The target is a DUF7674 domain-containing protein from Gammaproteobacteria.

Target sequence: MNQVSEYVEKLKAFIPEFPDYWSSEDAAFNFGEDSTVHGVFSDFSTLIVEQLASGTLSNGEQLFSFIESVVAKGGEPANAACTCFLENILNRVPGPIDPNSFVPYLGPNSKEFCRGWDKFTGVKTNGL

Starting nanobody, numbered sequentially along the chain: EVQLLESGGGEVQPGGSLRLSCAASGFTVSRYIMSWYRQAPGKQREWVSEIYPSGITVYAESVKGRFTISRDNAKNTLYLQMSSLRAEDTAVYYCAKIDPNRFGPDIYHWGQGTLVTVKP

Predicted starting complex, target first:
Amino acid sequence: MNQVSEYVEKLKAFIPEFPDYWSSEDAAFNFGEDSTVHGVFSDFSTLIVEQLASGTLSNGEQLFSFIESVVAKGGEPANAACTCFLENILNRVPGPIDPNSFVPYLGPNSKEFCRGWDKFTGVKTNGL
Amino acid sequence: EVQLLESGGGEVQPGGSLRLSCAASGFTVSRYIMSWYRQAPGKQREWVSEIYPSGITVYAESVKGRFTISRDNAKNTLYLQMSSLRAEDTAVYYCAKIDPNRFGPDIYHWGQGTLVTVKP
């Protein structure tokens, strides 16, 4: 059991169809044995961006609490959660995503990353 | 190489209609998040509407009920049908491809824009 498969299984808790999506032609980053945790978070972020933009995300508090736990542990998975998940959401603000749909759920390590990304891009995300 | 070529802009009276087109090449429109943005003179670029690979569509509140995003996969073309146009809709309209394979602020591929002018 590898780290890619472990994260695909963990993320199923938030999008039950995610393993099927990851195995489909729609996944952009599933390269079989060459896959990475970064690719998993990138493909997952595509589905979460859609749900945030359409107002259909359920369990946002639990999802972002899980993301916070990944970011707080550090290492490669924390980098993936930051650069391939949090960043992908922030890149859609301003745009289709209302910051109030996710910013209240961000834990302290996630919020610190998001503030740093806003400083880098020059965007001011409400509530950060 | 990704290209996005907008067309269909022009002058209209208030209450009029226009259809904007965005002819895409170098990628398959239905596989990507596709968006319309607009930029009025002296204002920041503003998101208008978006279509997902799933076919789900979303709209900015200011255009809901008046604008319709769609795509024609056979022609590899994105559309924005605009109706009940108002003076505040005057802007350069941009087609955008969202590329999740890229990181940072460079996730957008932009077209050149097409001008829509709604006379006061």

All structures and binding effects described here are inferred by computation, not observed in experiments.

What does Y52K do to the starting design, our first template? The binder's Y52, in CDR2, rests against target V49 and E50.

Prediction: A large loss, with no reliable placement of the variant on the target. Lysine might seem a natural partner for glutamate, but it probably cannot replace the broad packing surface of a ring.

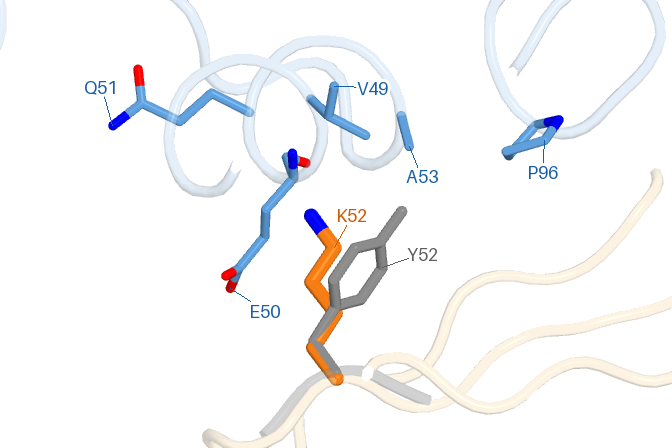
Y52K laid onto the template's pose, with the old side chain in gray, the new one in orange and target V49, E50, Q51, A53 and P96 in blue. Dashes in these pictures mark polar contacts in a single prediction; the text follows the consensus of the predictions, so the two can differ.

How does I98L fare? In the binder's CDR3, I98 lies against target R92.

Prediction: This mutation is expected to hurt badly, and the binding mode becomes uncertain. Leucine has the same size as isoleucine but branches farther from the backbone, so shape appears to matter here beyond simple hydrophobicity.

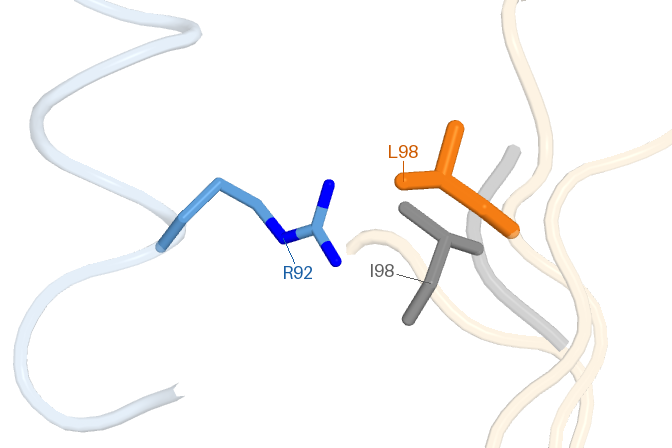
I98L beside target R92.

What about R31K/I56N? The binder's R31, in CDR1, only grazes target E25, while I56, in CDR2, leans on target E50.

Prediction: The pair is expected to help and becomes the template. K31 hydrogen-bonds to the backbone of target E25 and touches D26, while N56 hydrogen-bonds to target E50. Binder Y32, I33 and P53 also pick up contacts with target A28, V49 and T46, respectively. An amide plausibly suits the glutamate better than a hydrocarbon does, though this round cannot apportion the credit.

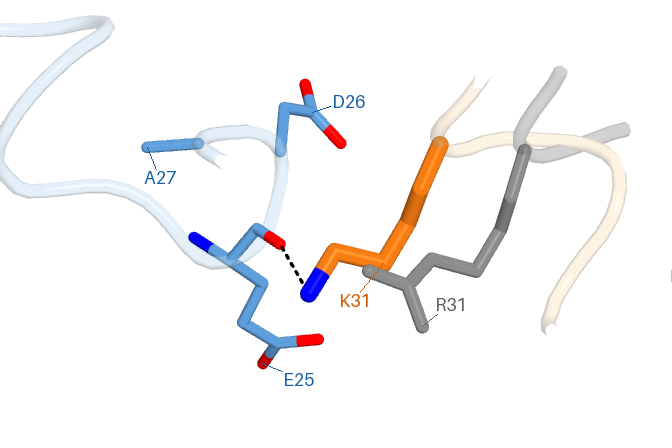
R31K near target E25, D26 and A27.

What follows from Y108F? The binder's Y108, in CDR3, hydrogen-bonds to target R92 and to the backbone of N91.

Prediction: A gain, and F108 is carried forward. Without the hydroxyl, the ring loses those bonds and only brushes the two residues. The contacts do not explain the improvement, but they show that a modelled hydrogen bond need not be an asset.

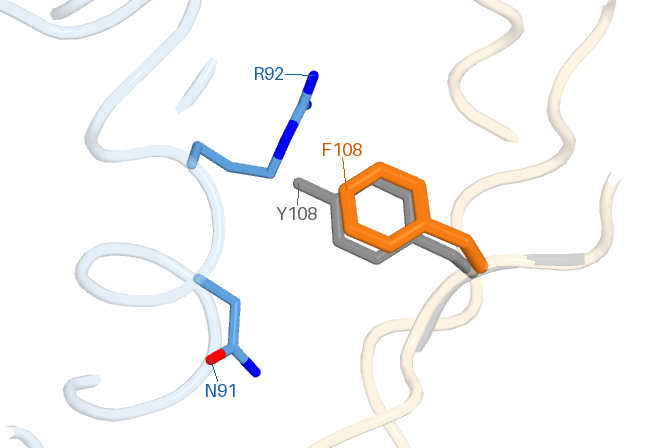
Y108F next to target N91 and R92.

What happens when N56I restores the original isoleucine? The template's N56 donates a hydrogen bond to target E50.

Prediction: Binding is predicted to weaken sharply, so N56 stays. Isoleucine still meets target E50 but cannot hydrogen-bond to it. Because the mutation comes alone, it suggests that a polar partner for that carboxylate matters in this pose.

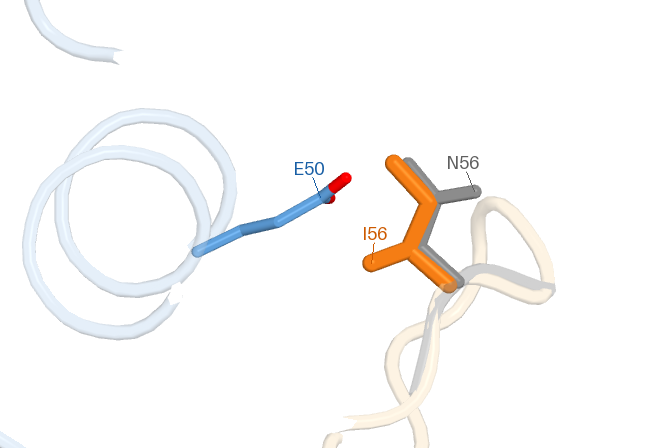
N56I alongside target E50.

And if the same mutation comes as N56I/F108I? Again the binder's N56 starts out bonded to target E50, and F108 skims target N91 and R92.

Prediction: Essentially no change, and the template is kept. The binder shifts, leaving I56 in marginal contact with target E50 and S54, and I108 without a consistent partner. Binder P100 and P105 reach target A28 and E87, and D106 gains a backbone hydrogen bond with target N88. Other contacts go, including the bond from binder Y37 to target R92. F108I evidently offsets the cost of N56I, perhaps by letting CDR3 settle differently.

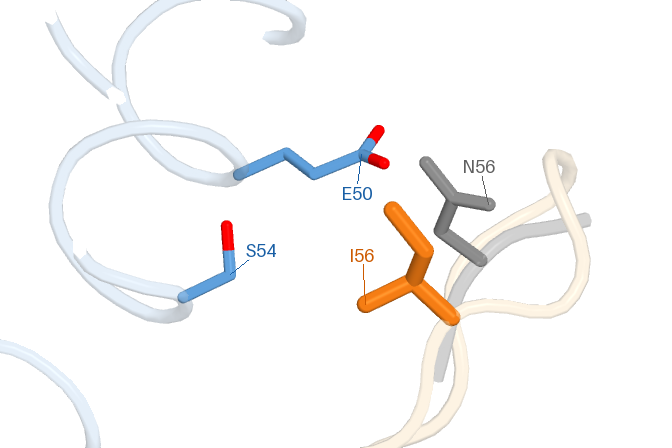
N56I, from the N56I/F108I variant, with target E50 and S54.

How does the interface respond to Y52W/P100E? Binder Y52 covers target V49 and E50, and P100, in CDR3, sits against target F29.

Prediction: The pair is predicted to impair binding severely. W52 keeps the same partners, while E100 trades the F29 contact for a hydrogen bond to target T46. Binder I33 loses target T46, and Y37 its bond to target R92. Removing proline may loosen the loop, or the larger ring may displace its neighbors; either mutation could be responsible.

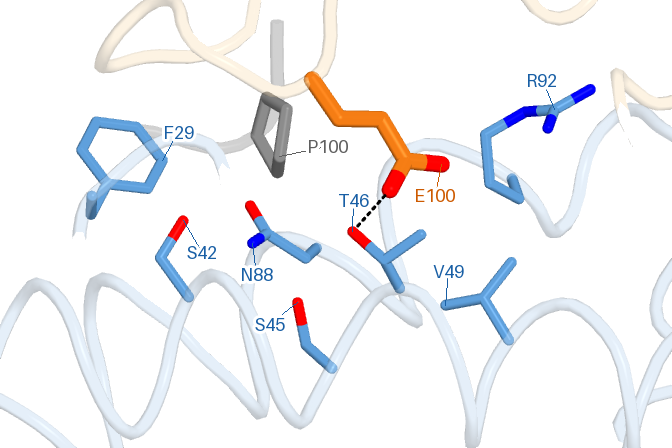
P100E amid target residues including F29, T46 and R92.

What would you expect of E50D/P53W, both in CDR2? The binder's own E50 forms a salt bridge with target R92, and P53 touches target T46.

Prediction: A large loss, even though D50 retains the salt bridge and W53 reaches target Y21, D26 and L47. The contacts offer no clear cause. A shorter acid might strain the bridge, or the loop might depend on proline for its shape.

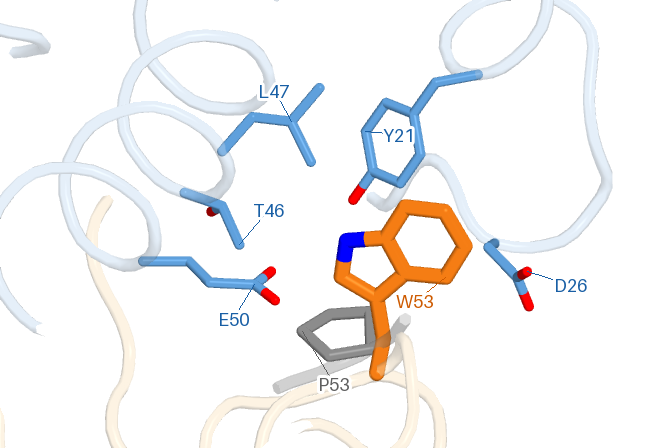
P53W with target Y21, D26, T46, L47 and E50.

Where does Y52H/P53W lead? In the template, Y52 adjoins target V49 and E50, with P53 against target T46.

Prediction: This combination is expected to hurt greatly, and no dependable pose emerges. Both variants carrying W53 fare poorly, as do all those replacing Y52. That suggests keeping the original tyrosine and proline, although P53W is not tested alone.

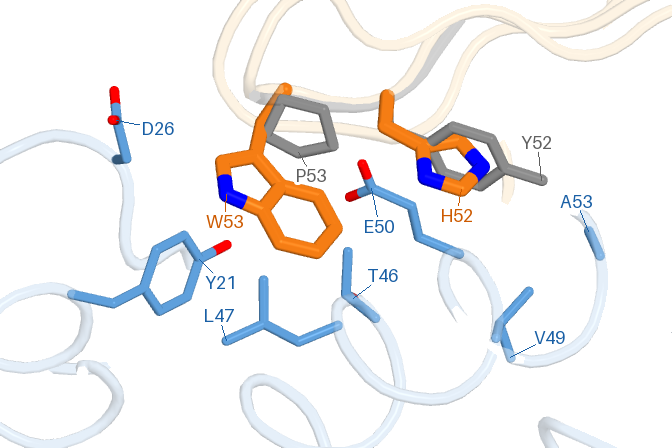
Y52H/P53W laid onto the template's pose, near target residues including Y21, T46, V49 and E50.

What is the effect of I98R/P100S in CDR3? The binder's I98 contacts target R92, and P100 contacts target F29.

Prediction: A large loss, with the complex too uncertain to assign contacts. Arginine would bring a positive charge near target R92, and serine would give up proline's rigidity and nonpolar surface. Either could plausibly disrupt the loop's fit.

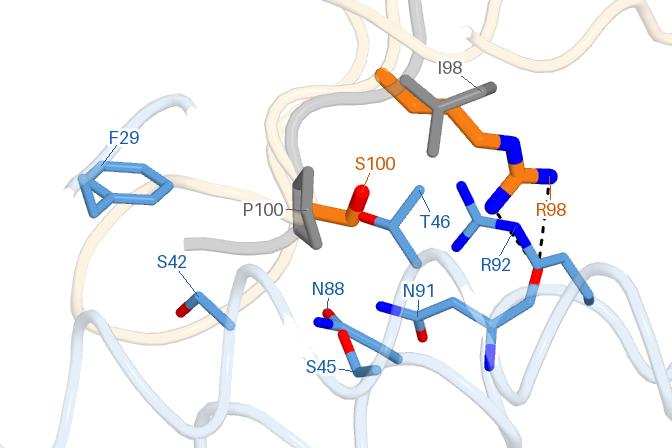
I98R/P100S among target residues including F29, S42, N88 and R92.

How about S54D? The hydroxyl of binder S54, in CDR2, hydrogen-bonds to target E50.

Prediction: The mutation is predicted to weaken binding drastically, and the template stands. The variant has no trustworthy pose, but chemistry suggests a reason: aspartate replaces a hydrogen-bond donor with a negative charge facing another negative charge.

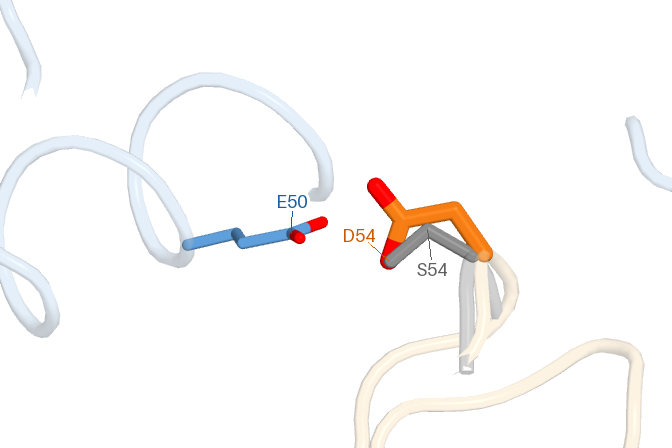
S54D laid onto the template's pose beside target E50.

What comes of N56H/F108I? Binder N56 has its hydrogen bond to target E50, and F108 lies at the fringe of target N91 and R92.

Prediction: Together they are predicted to improve binding, and both enter the template. The pose shifts, with H56 resting on target S54 and I108 making no lasting contact. Binder P100, R102 and P105 gain target A28, F31 and E87, respectively, while Y37, P105 and I107 let go of target R92, F120 and N91.

This variant differs from the neutral N56I/F108I only at position 56, so histidine is favored over isoleucine alongside I108. Its flat, polar ring may better suit the surface around target S54.

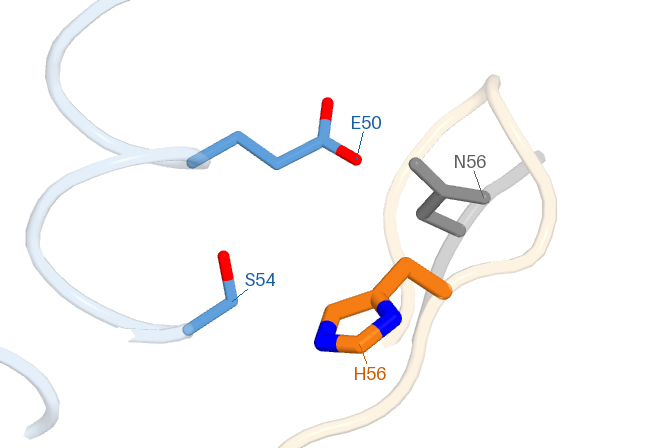
N56H near target E50 and S54.

What does P105I do? The binder's P105, in CDR3, nestles against target E87 and W117.

Prediction: A large loss. I105 finds no stable partner, and the binder moves. CDR1 gains contacts with target E25, A28 and V49, but in CDR3, P100 and R102 leave target A28 and F31, and D106 loses its backbone bond with target N88. Proline probably holds the loop in a shape that supports its neighbors' contacts.

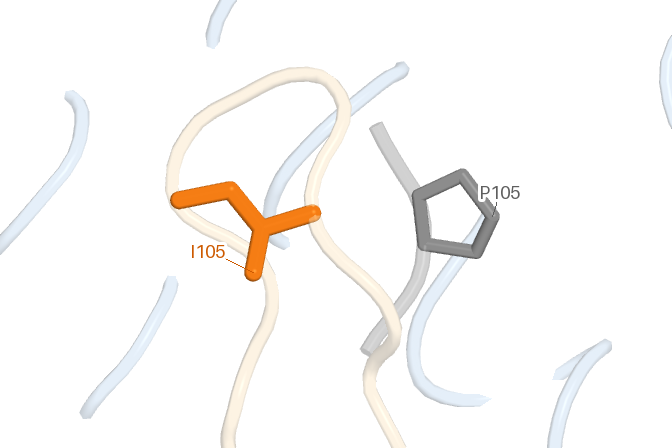
P105I, with the template laid onto the variant's pose and no target residue close enough to draw.

How does CDR3 take G104S/D106F? Binder G104 lightly touches target T83 and C84, while D106 fits against target N88 with both backbone and side-chain hydrogen bonds.

Prediction: These mutations are expected to hurt substantially and are not kept. S104 has no regular contact, and F106 leaves target N88 for N91 and R92. CDR1 again gains contacts, while binder P100 and P105 lose target A28 and E87. The missing bonds to N88 are a likely cost, though the loop may also need glycine's flexibility.

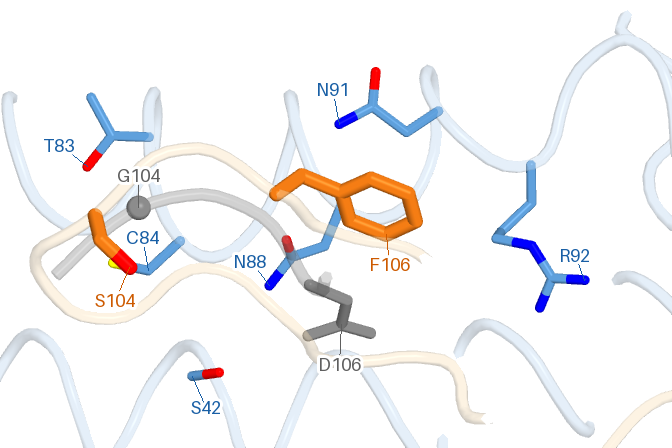
G104S/D106F with target S42, T83, C84, N88, N91 and R92.

Which way does S35T/R102E go? Binder S35, in CDR1, scarcely reaches target R92, and R102, in CDR3, lies along target F29 and F31.

Prediction: The pair is predicted to strengthen binding and becomes the template. T35 remains at the edge of target R92. E102 keeps target F29, gives up F31 and hydrogen-bonds to T36. A carboxylate is a good acceptor for threonine, which may explain the gain, but a contribution from S35T cannot be excluded.

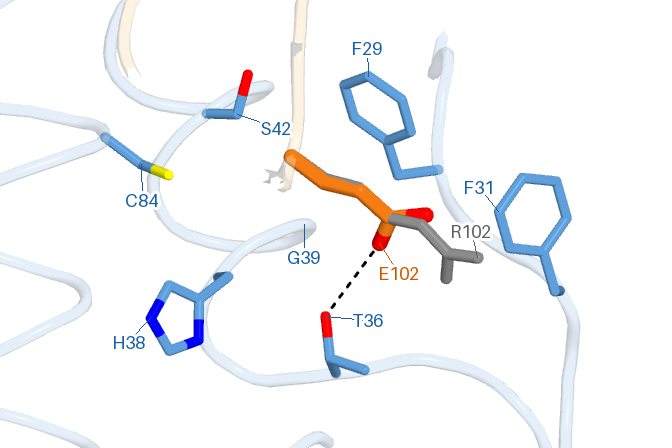
R102E surrounded by target residues including F29, F31 and T36.

What happens with D106Y? The binder's D106 still touches target N88 and bonds with it through backbone and side chain.

Prediction: A loss, so D106 stays. Y106 preserves the packing and backbone bond with target N88, adds hydrogen bonds to T46 and touches V49, but the side-chain bond to N88 disappears. Both aromatic replacements at this position lack that bond, suggesting that it is worth more than the contacts a ring adds.

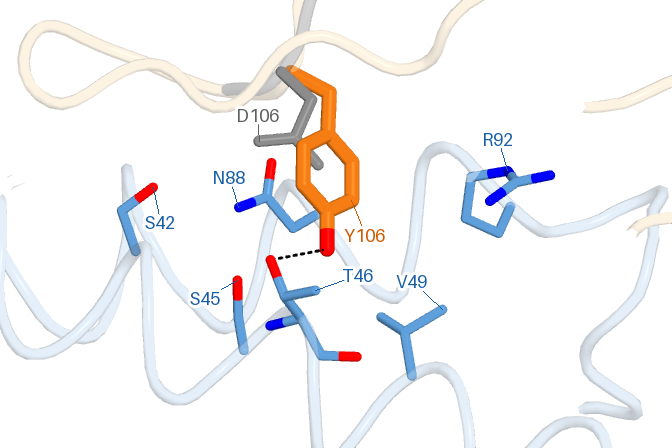
D106Y with target S42, S45, T46, V49, N88 and R92.

The best design of the series carries R31K/S35T/N56H/R102E/Y108I, a large predicted gain over the start, and its interface is modelled with confidence.

Final sequence: EVQLLESGGGEVQPGGSLRLSCAASGFTVSKYIMTWYRQAPGKQREWVSEIYPSGHTVYAESVKGRFTISRDNAKNTLYLQMSSLRAEDTAVYYCAKIDPNEFGPDIIHWGQGTLVTVKP

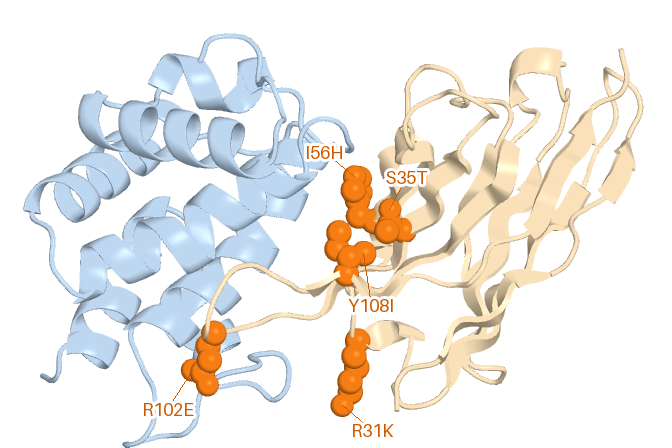
The final complex, with the target in pale blue, the binder in pale orange and side chains that differ from the start as orange spheres.

So what does this target want from a binder? The predictions favor meeting target R92 with a glutamate at binder position 50 and an isoleucine at 98, and meeting target E50 with a tyrosine at 52 and a small hydrogen-bond donor, serine, at 54. Histidine at 56, against target S54, does well when paired with isoleucine at 108, which needs no direct contact. Binder W47 against target G95 and P96, V58 against target A53 and S54, and the backbone bond between N101 and target S42 complete the modelled interface, though none is varied.

Along CDR3, the predictions favor prolines at 100 and 105, facing target F29 and W117, and a short hydrogen-bonding aspartate at 106 for target N88. Glutamate at 102 appears to suit target T36, although the evidence for it, as for binder E50, P53, P100 and G104, comes only from paired mutations. The predictions disfavor an acid at 54, lysine at 52, aromatic rings at 106, and even the modest change to leucine at 98. Extra contacts elsewhere are not expected to make up for disturbing the fit of CDR3 around target N88.